Designing a minibinder against a bacterial transporter

The target, a bacterial transporter or one domain of it: MGDFSAFLIHHSSLNMDPLHGVKLETIVTELVEEFGFERLGKLIPINCFISNPSIKSSLTFLRKTPWARTKVEELYINRIVNIRNSE

The starting binder, 93 residues long: DDILEELKRILKEQLERLKNGGGENDSEQQKKIKALIKEVIPVLKEEVKDDEDEVDTLDNLENLVDEDDPDVIAIILQTLIDILEEVIKEQEN

Computed backbone of the complex, before any changes:
């Protein structure tokens, strides 16, 4: 009964193929348009989303900070999958 | 003895306990987690002091824990774990 595939992306490692060719600027811009910086900062509490937020400062931080970039990219993938299913 | 590795293990254990909901309204556990967060943040700030944005992020996490929201605490724990794993990895090489 412990089927882990129901909520997680399959047995294969996290698949980032939906991001192939997608620039980080596009990812951040779309997340900000969808959630706003306020909600984004609650989901991913990094300074560039909370204090004087801007797309430019966010890109600067995310490009140099792999752990933060990964969290942002995972949110974007989750948004694509879940928003289409959540009516 | 690597203190950072020990902090990482403790943080992961607290996050798992929080996710499992092993005690609704467990204010004693939340007080311990908040105290742990406040002890870890200065350690990480020193480790990343050359990165102004990471220092600011850690300051924001400290302010968020004061809001006393369990869902926020879980997000803070995961964020601290992610930063700590990166710091440990850099020290090993």
């Amino acid at each position: 009964m412990g089927d882990f595939s129901a909520f997680l992306i399959h047995h294969s490692s996290l698949n980032m193929d939906p991001l192939h060719g997608v620039k980080l600027e596009t990812i951040v811009t779309e997340l900000v348009e969808e959630f706003g910086f306020e909600r984004l900062g609650k989901l991913i509490p990094i300074n560039c989303f909370i204090s004087n937020p801007s797309i430019k400062s966010s890109l600067t931080f995310l490009r140099k900070t792999p752990w933060a970039r990964t969290k942002v990219e995972e949110l974007y993938i989750n948004r694509i999958v879940n928003i289409r299913n959540s009516e | 003895d690597d203190i950072l590795e020990e902090l990482k293990r403790i943080l992961k254990e607290q996050l798992e306990r929080l996710k499992n909901g092993g005690g609704e309204n467990d204010s004693e556990q939340q007080k311990k987690i908040k105290a742990l967060i406040k002890e870890v943040i200065p350690v990480l700030k020193e480790e990343v002091k050359d990165d102004e944005d990471e220092v600011d992020t850690l300051d924001n996490l400290e302010n968020l824990v004061d809001e006393d929201d369990p869902d926020v605490i879980a997000i803070i724990l995961q964020t601290l774990i992610d930063i700590l794993e990166e710091v440990i990895k850099e020290q090993e090489n």

The site includes the target's helical residues Asn47, Phe61, Lys64, Pro66, Trp67 and Lys71 and its loop residues Pro45, Ile46 and Thr65. The starting binder faced it mainly with helices 3 and 4. All structures and binding outcomes here were computed, and none was measured in an experiment.

1. Glu54Gln in helix 3 and Asp82Glu in helix 4 together lowered computed binding. Glu54 had touched target Phe61 and hydrogen-bonded to Trp67, while Asp82 had met Trp67 and formed a salt bridge with Lys71. The variant could not be placed reliably, so either the lost charge or the longer acid may have been responsible.

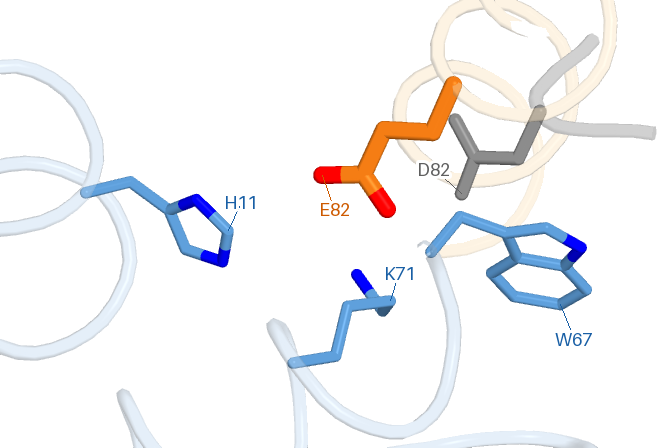
Asp82Glu near target Trp67 and Lys71, with the old side chain gray, the new one orange and target residues blue. These views use one predicted model apiece and draw its polar contacts as dashes; a bond that most other predictions lack is treated as absent in the text.

2. With Asp51Glu, in the loop before helix 3, computed binding went down. Asp51 had formed a salt bridge with target Lys64. Glutamate keeps the charge but reaches farther, which may have suited the loop less well, though the structure was too uncertain to tell.

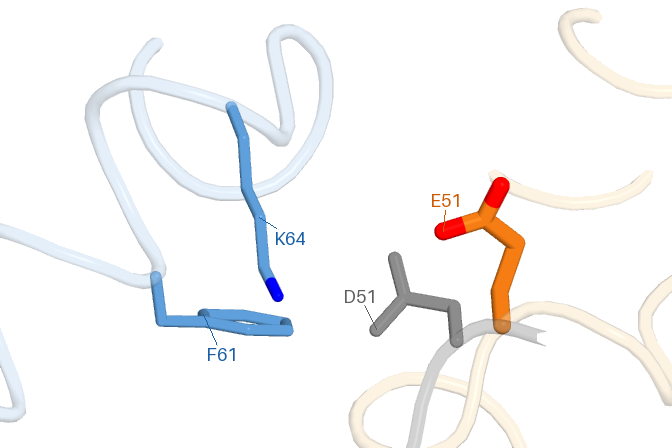
Asp51Glu beside target Phe61 and Lys64.

3. Asp82Ser and Glu86Lys, both in helix 4, were computed to be unfavorable. Serine gave up the charge that paired with target Lys71, and lysine reversed the charge of a residue that had only grazed Pro66 and Trp67. No dependable binding mode emerged, perhaps because the helix now complemented Lys71 less well.

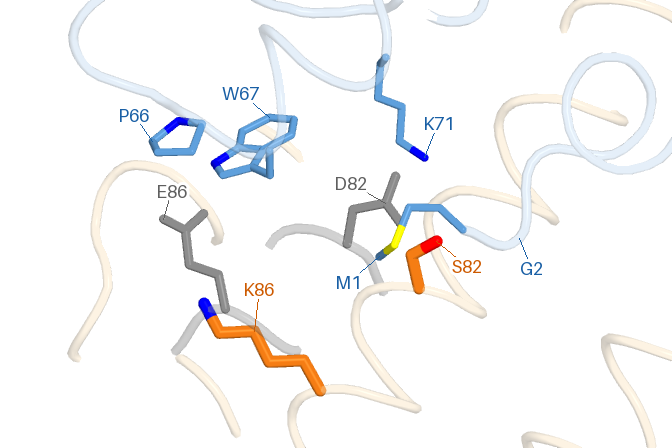
Asp82Ser and Glu86Lys with target Pro66, Trp67 and Lys71.

4. Glu86Tyr, in helix 4, raised computed binding sharply and was kept. Where glutamate had made glancing contact, tyrosine rested against target Pro66 and Trp67. An aromatic face suits proline and indole rings, which probably outweighed the packing lost between binder Asn60 and target Ile50, and between binder Asp82 and target Trp67.

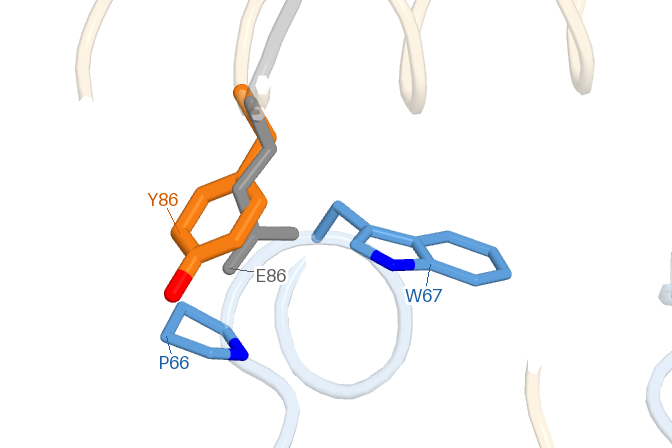
Glu86Tyr next to target Pro66 and Trp67.

5. Computed binding fell steeply with Asp53Ser in helix 3 and Gln78Asn in helix 4. Asp53 had lain against target Phe61 and paired with Lys64, whereas Gln78 had only brushed Lys71. Losing the salt bridge is the likelier cause, but the substitutions were not separated and the new contacts were unresolved.

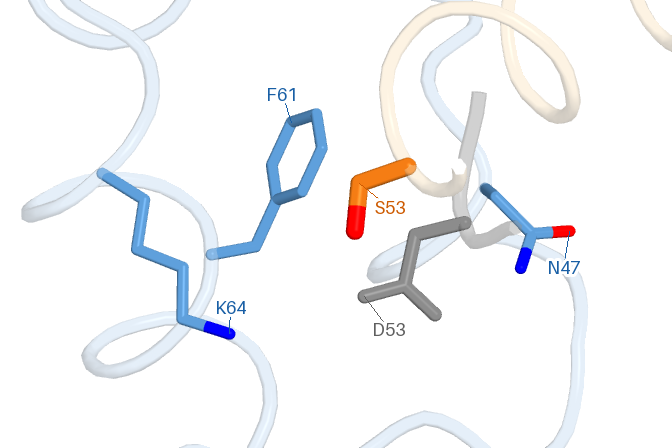
Asp53Ser near target Asn47, Phe61 and Lys64.

6. The helix 4 pair Asp82Asn and Ile83Val was computed to be highly unfavorable. Asparagine lacks the charge that paired with target Lys71, and valine offers less surface than the isoleucine that lay on Trp67. Either could explain why the binder no longer had a well-defined placement.

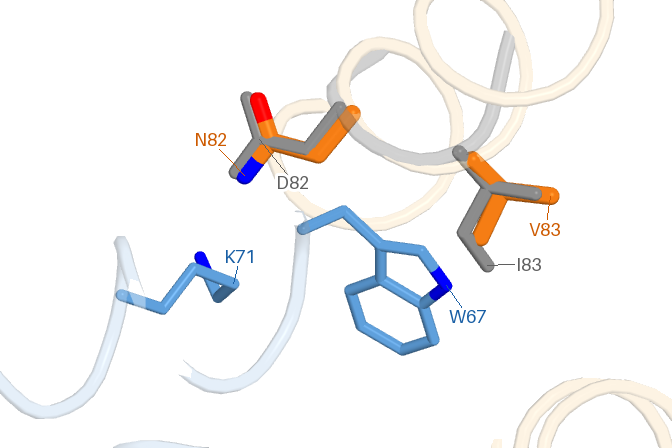
Asp82Asn and Ile83Val, laid onto the earlier design's pose, with target Trp67 and Lys71.

7. Lys19Val in helix 1, Thr57Asn in helix 3 and Asn93Gln at the C terminus increased computed binding, and all were carried forward. Only position 57 touched the target steadily, and asparagine kept threonine's packing on Ile46 and hydrogen bond to the Asn47 backbone. Nearby, binder Asp53 added packing on target Lys64, Asp56 traded packing on Asn47 for a backbone hydrogen bond, and Asn60 settled against Asn47. Helix 3 may have seated better, though no single substitution can be credited.

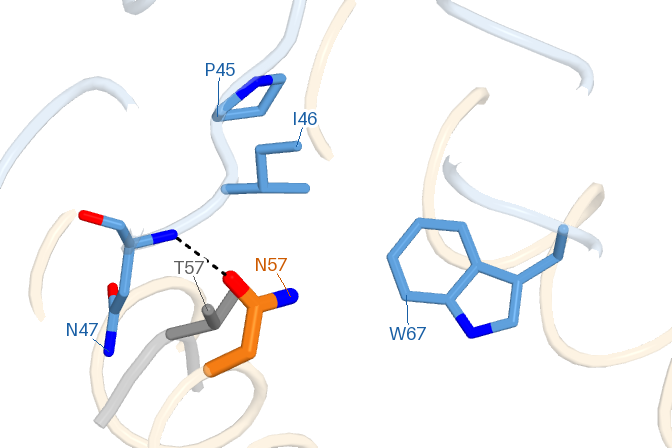
Thr57Asn among target Pro45, Ile46, Asn47 and Trp67.

8. Asn60Ile, in helix 3, left computed binding about level and was not adopted. Isoleucine still leaned on target Asn47, but the hydrogen bonds to it from binder positions 60 and 56 disappeared. Nonpolar contact may have roughly made up for them.

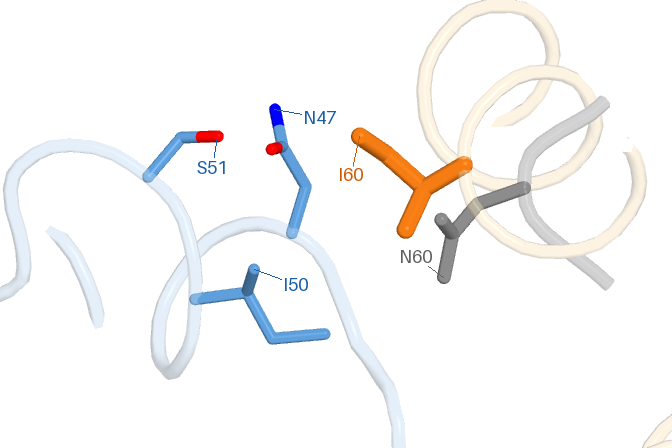
Asn60Ile near target Asn47, Ile50 and Ser51.

9. Gln78Tyr and Asp82Ile in helix 4 brought a large drop in computed binding. They put bulky, uncharged side chains beside target Lys71, which Gln78 had skimmed and Asp82 had held in a salt bridge. The predicted arrangement was unreliable, plausibly because that lysine had lost its partner.

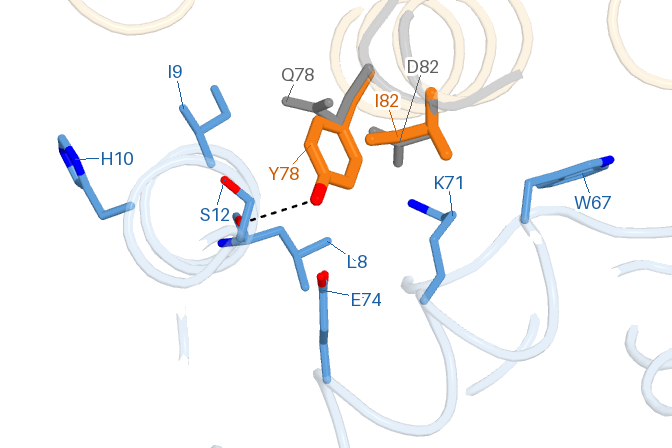
Gln78Tyr and Asp82Ile with target residues including Trp67, Lys71 and Glu74.

10. Ile75Met and Thr79Tyr, also in helix 4, were computed to be strongly unfavorable. Ile75 had sat against target Pro45, and Thr79 against Trp67. A flexible methionine might fit less snugly and a tyrosine might crowd the tryptophan, but there was no trustworthy structure to check.

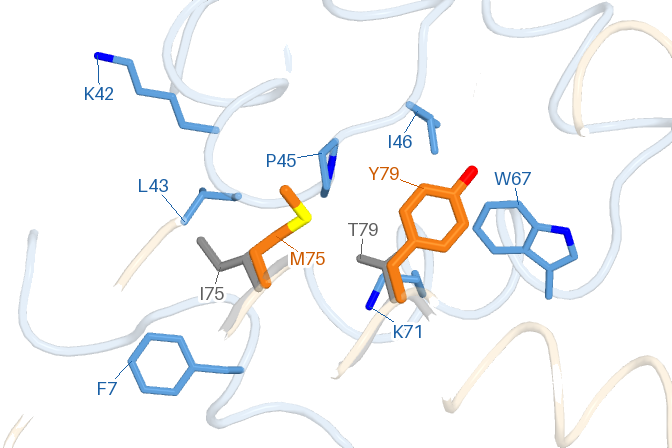
Ile75Met and Thr79Tyr, laid onto the earlier design's pose, near target Pro45, Ile46 and Trp67.

11. Combining Asp53Gln and Leu61Asp in helix 3 sent computed binding far down. The first removed the charge facing target Lys64, and the second put an acid where leucine had covered Pro45. Burying a charge against proline is generally costly, so both may have contributed to the uncertain docking.

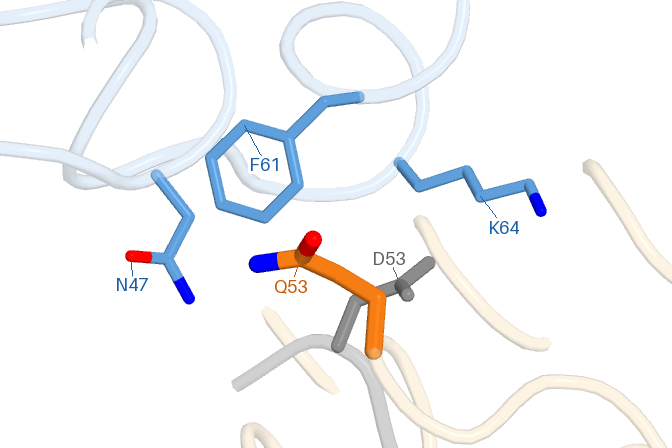
Asp53Gln beside target Asn47, Phe61 and Lys64.

12. Computed binding dropped heavily with Ile81Val and Tyr86Leu in helix 4. Ile81 had no steady target contact, but Tyr86 had covered target Pro66 and Trp67. The variant found no clear position on the target. Leucine may be a poor stand-in for a flat ring, although valine could also have loosened the binder's own packing.

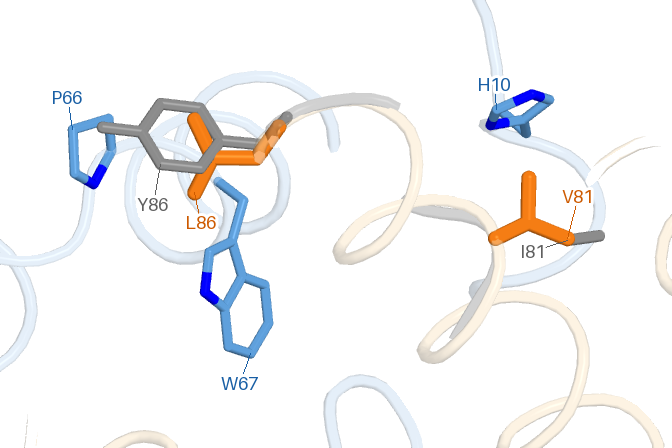
Tyr86Leu and Ile81Val, laid onto the earlier design's pose, with target His10, Pro66 and Trp67.

13. Glu54Leu in helix 3 and Thr79Val in helix 4 were computed to be very unfavorable. In the best design so far, Glu54 touched target Thr65 and hydrogen-bonded to Trp67, while Thr79 lay against Trp67. Both replacements removed side-chain oxygens, suggesting a need for some polarity here, though their own contacts could not be established.

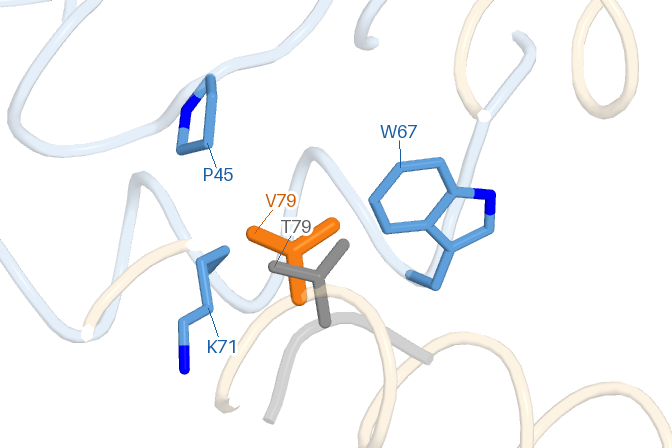
Thr79Val near target Pro45, Trp67 and Lys71.

14. With Leu11Ala in helix 1 and Glu54Thr in helix 3, computed binding went up, and both were retained. Position 11 made no steady target contact. Thr54 gave up target Thr65 but kept the hydrogen bond to Trp67 and now packed against it too, so that bond did not need an acid. Binder Asn57 gained a hydrogen bond to the target's Pro45 backbone and contact with Asn47, and Thr79 reached Lys71. These gains may have offset the loss of Asp51's salt bridge and Asp53's packing with target Lys64.

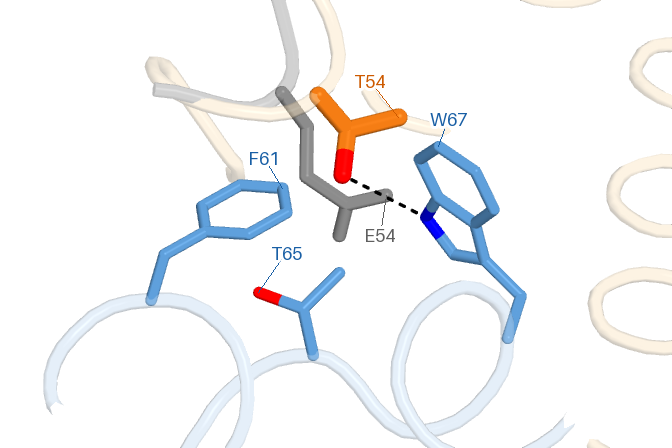
Glu54Thr with target Phe61, Thr65 and Trp67.

15. Val48Leu in helix 2 and Asn60Ile in helix 3 were computed to be favorable, and both joined the best design so far. Ile60 packed against target Asn47 in place of a hydrogen bond. Binder Asn57 shifted its packing from Asn47 to Trp67, and Asp56 lost its backbone hydrogen bond. Since Asn60Ile alone had been neutral, the gain may reflect the changed background or an indirect effect of Leu48, which had no steady target contact.

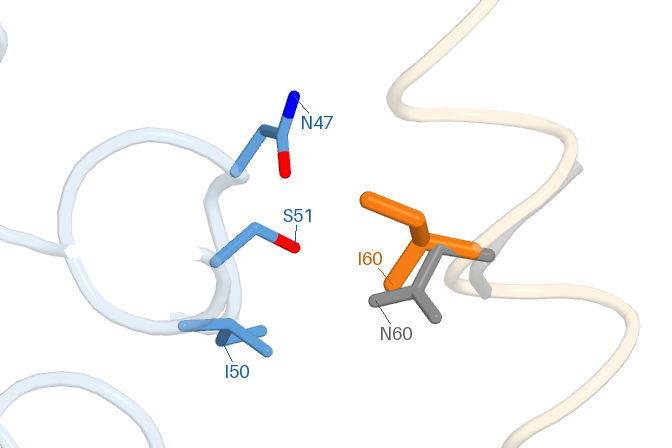
Asn60Ile near target Asn47, Ile50 and Ser51.

16. Thr54Tyr in helix 3, with Ile75Leu and Asp82Asn in helix 4, greatly reduced computed binding. Together they put a large ring where threonine had met target Trp67, reshaped the contact with Pro45 and neutralized the partner of Lys71. With no credible model of the complex, their effects could not be separated.

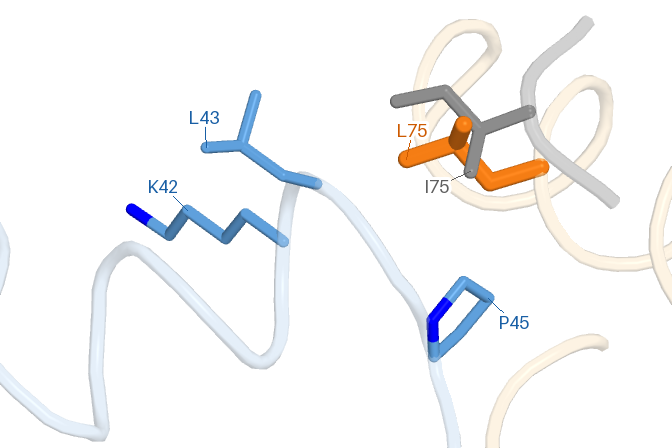
Ile75Leu beside target Lys42, Leu43 and Pro45.

Variant 15 was the best overall, with a confidently modelled interface and far better predicted binding than the start. It carried Leu11Ala, Lys19Val, Val48Leu, Glu54Thr, Thr57Asn, Asn60Ile, Glu86Tyr and Asn93Gln.

Its sequence: DDILEELKRIAKEQLERLVNGGGENDSEQQKKIKALIKEVIPVLKEELKDDEDTVDNLDILENLVDEDDPDVIAIILQTLIDILEYVIKEQEQ

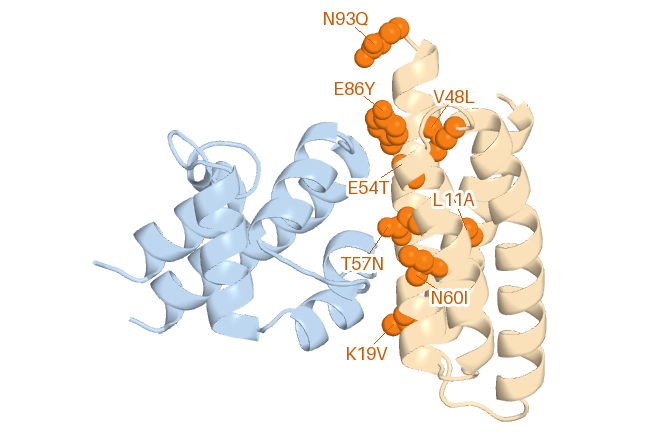
The final complex, with the target pale blue, the binder pale orange and side chains that differ from the start as orange spheres.

The predictions favor a binder that surrounds target Trp67. The clearest evidence is for an aromatic residue at binder position 86, covering both Pro66 and Trp67, since tyrosine there gave a large computed gain on its own. Around it, the favored design has a small hydrogen-bonding residue at 54, compact Thr79 and nonpolar Ile83. Binder Leu61 and Ile75 supply nonpolar contact with target Pro45, and Asn57 bonds to the backbone of that loop. Position 60, facing target Asn47, accepts asparagine or isoleucine.

The predictions also favor aspartates at binder positions 53 and 82, paired with target Lys64 and Lys71. Every variant replacing either lost computed binding, though always alongside other substitutions. With the same caveat, they argue against a charge at 61, bulky rings at 54 or 79, and stripping the polar groups from both of those positions.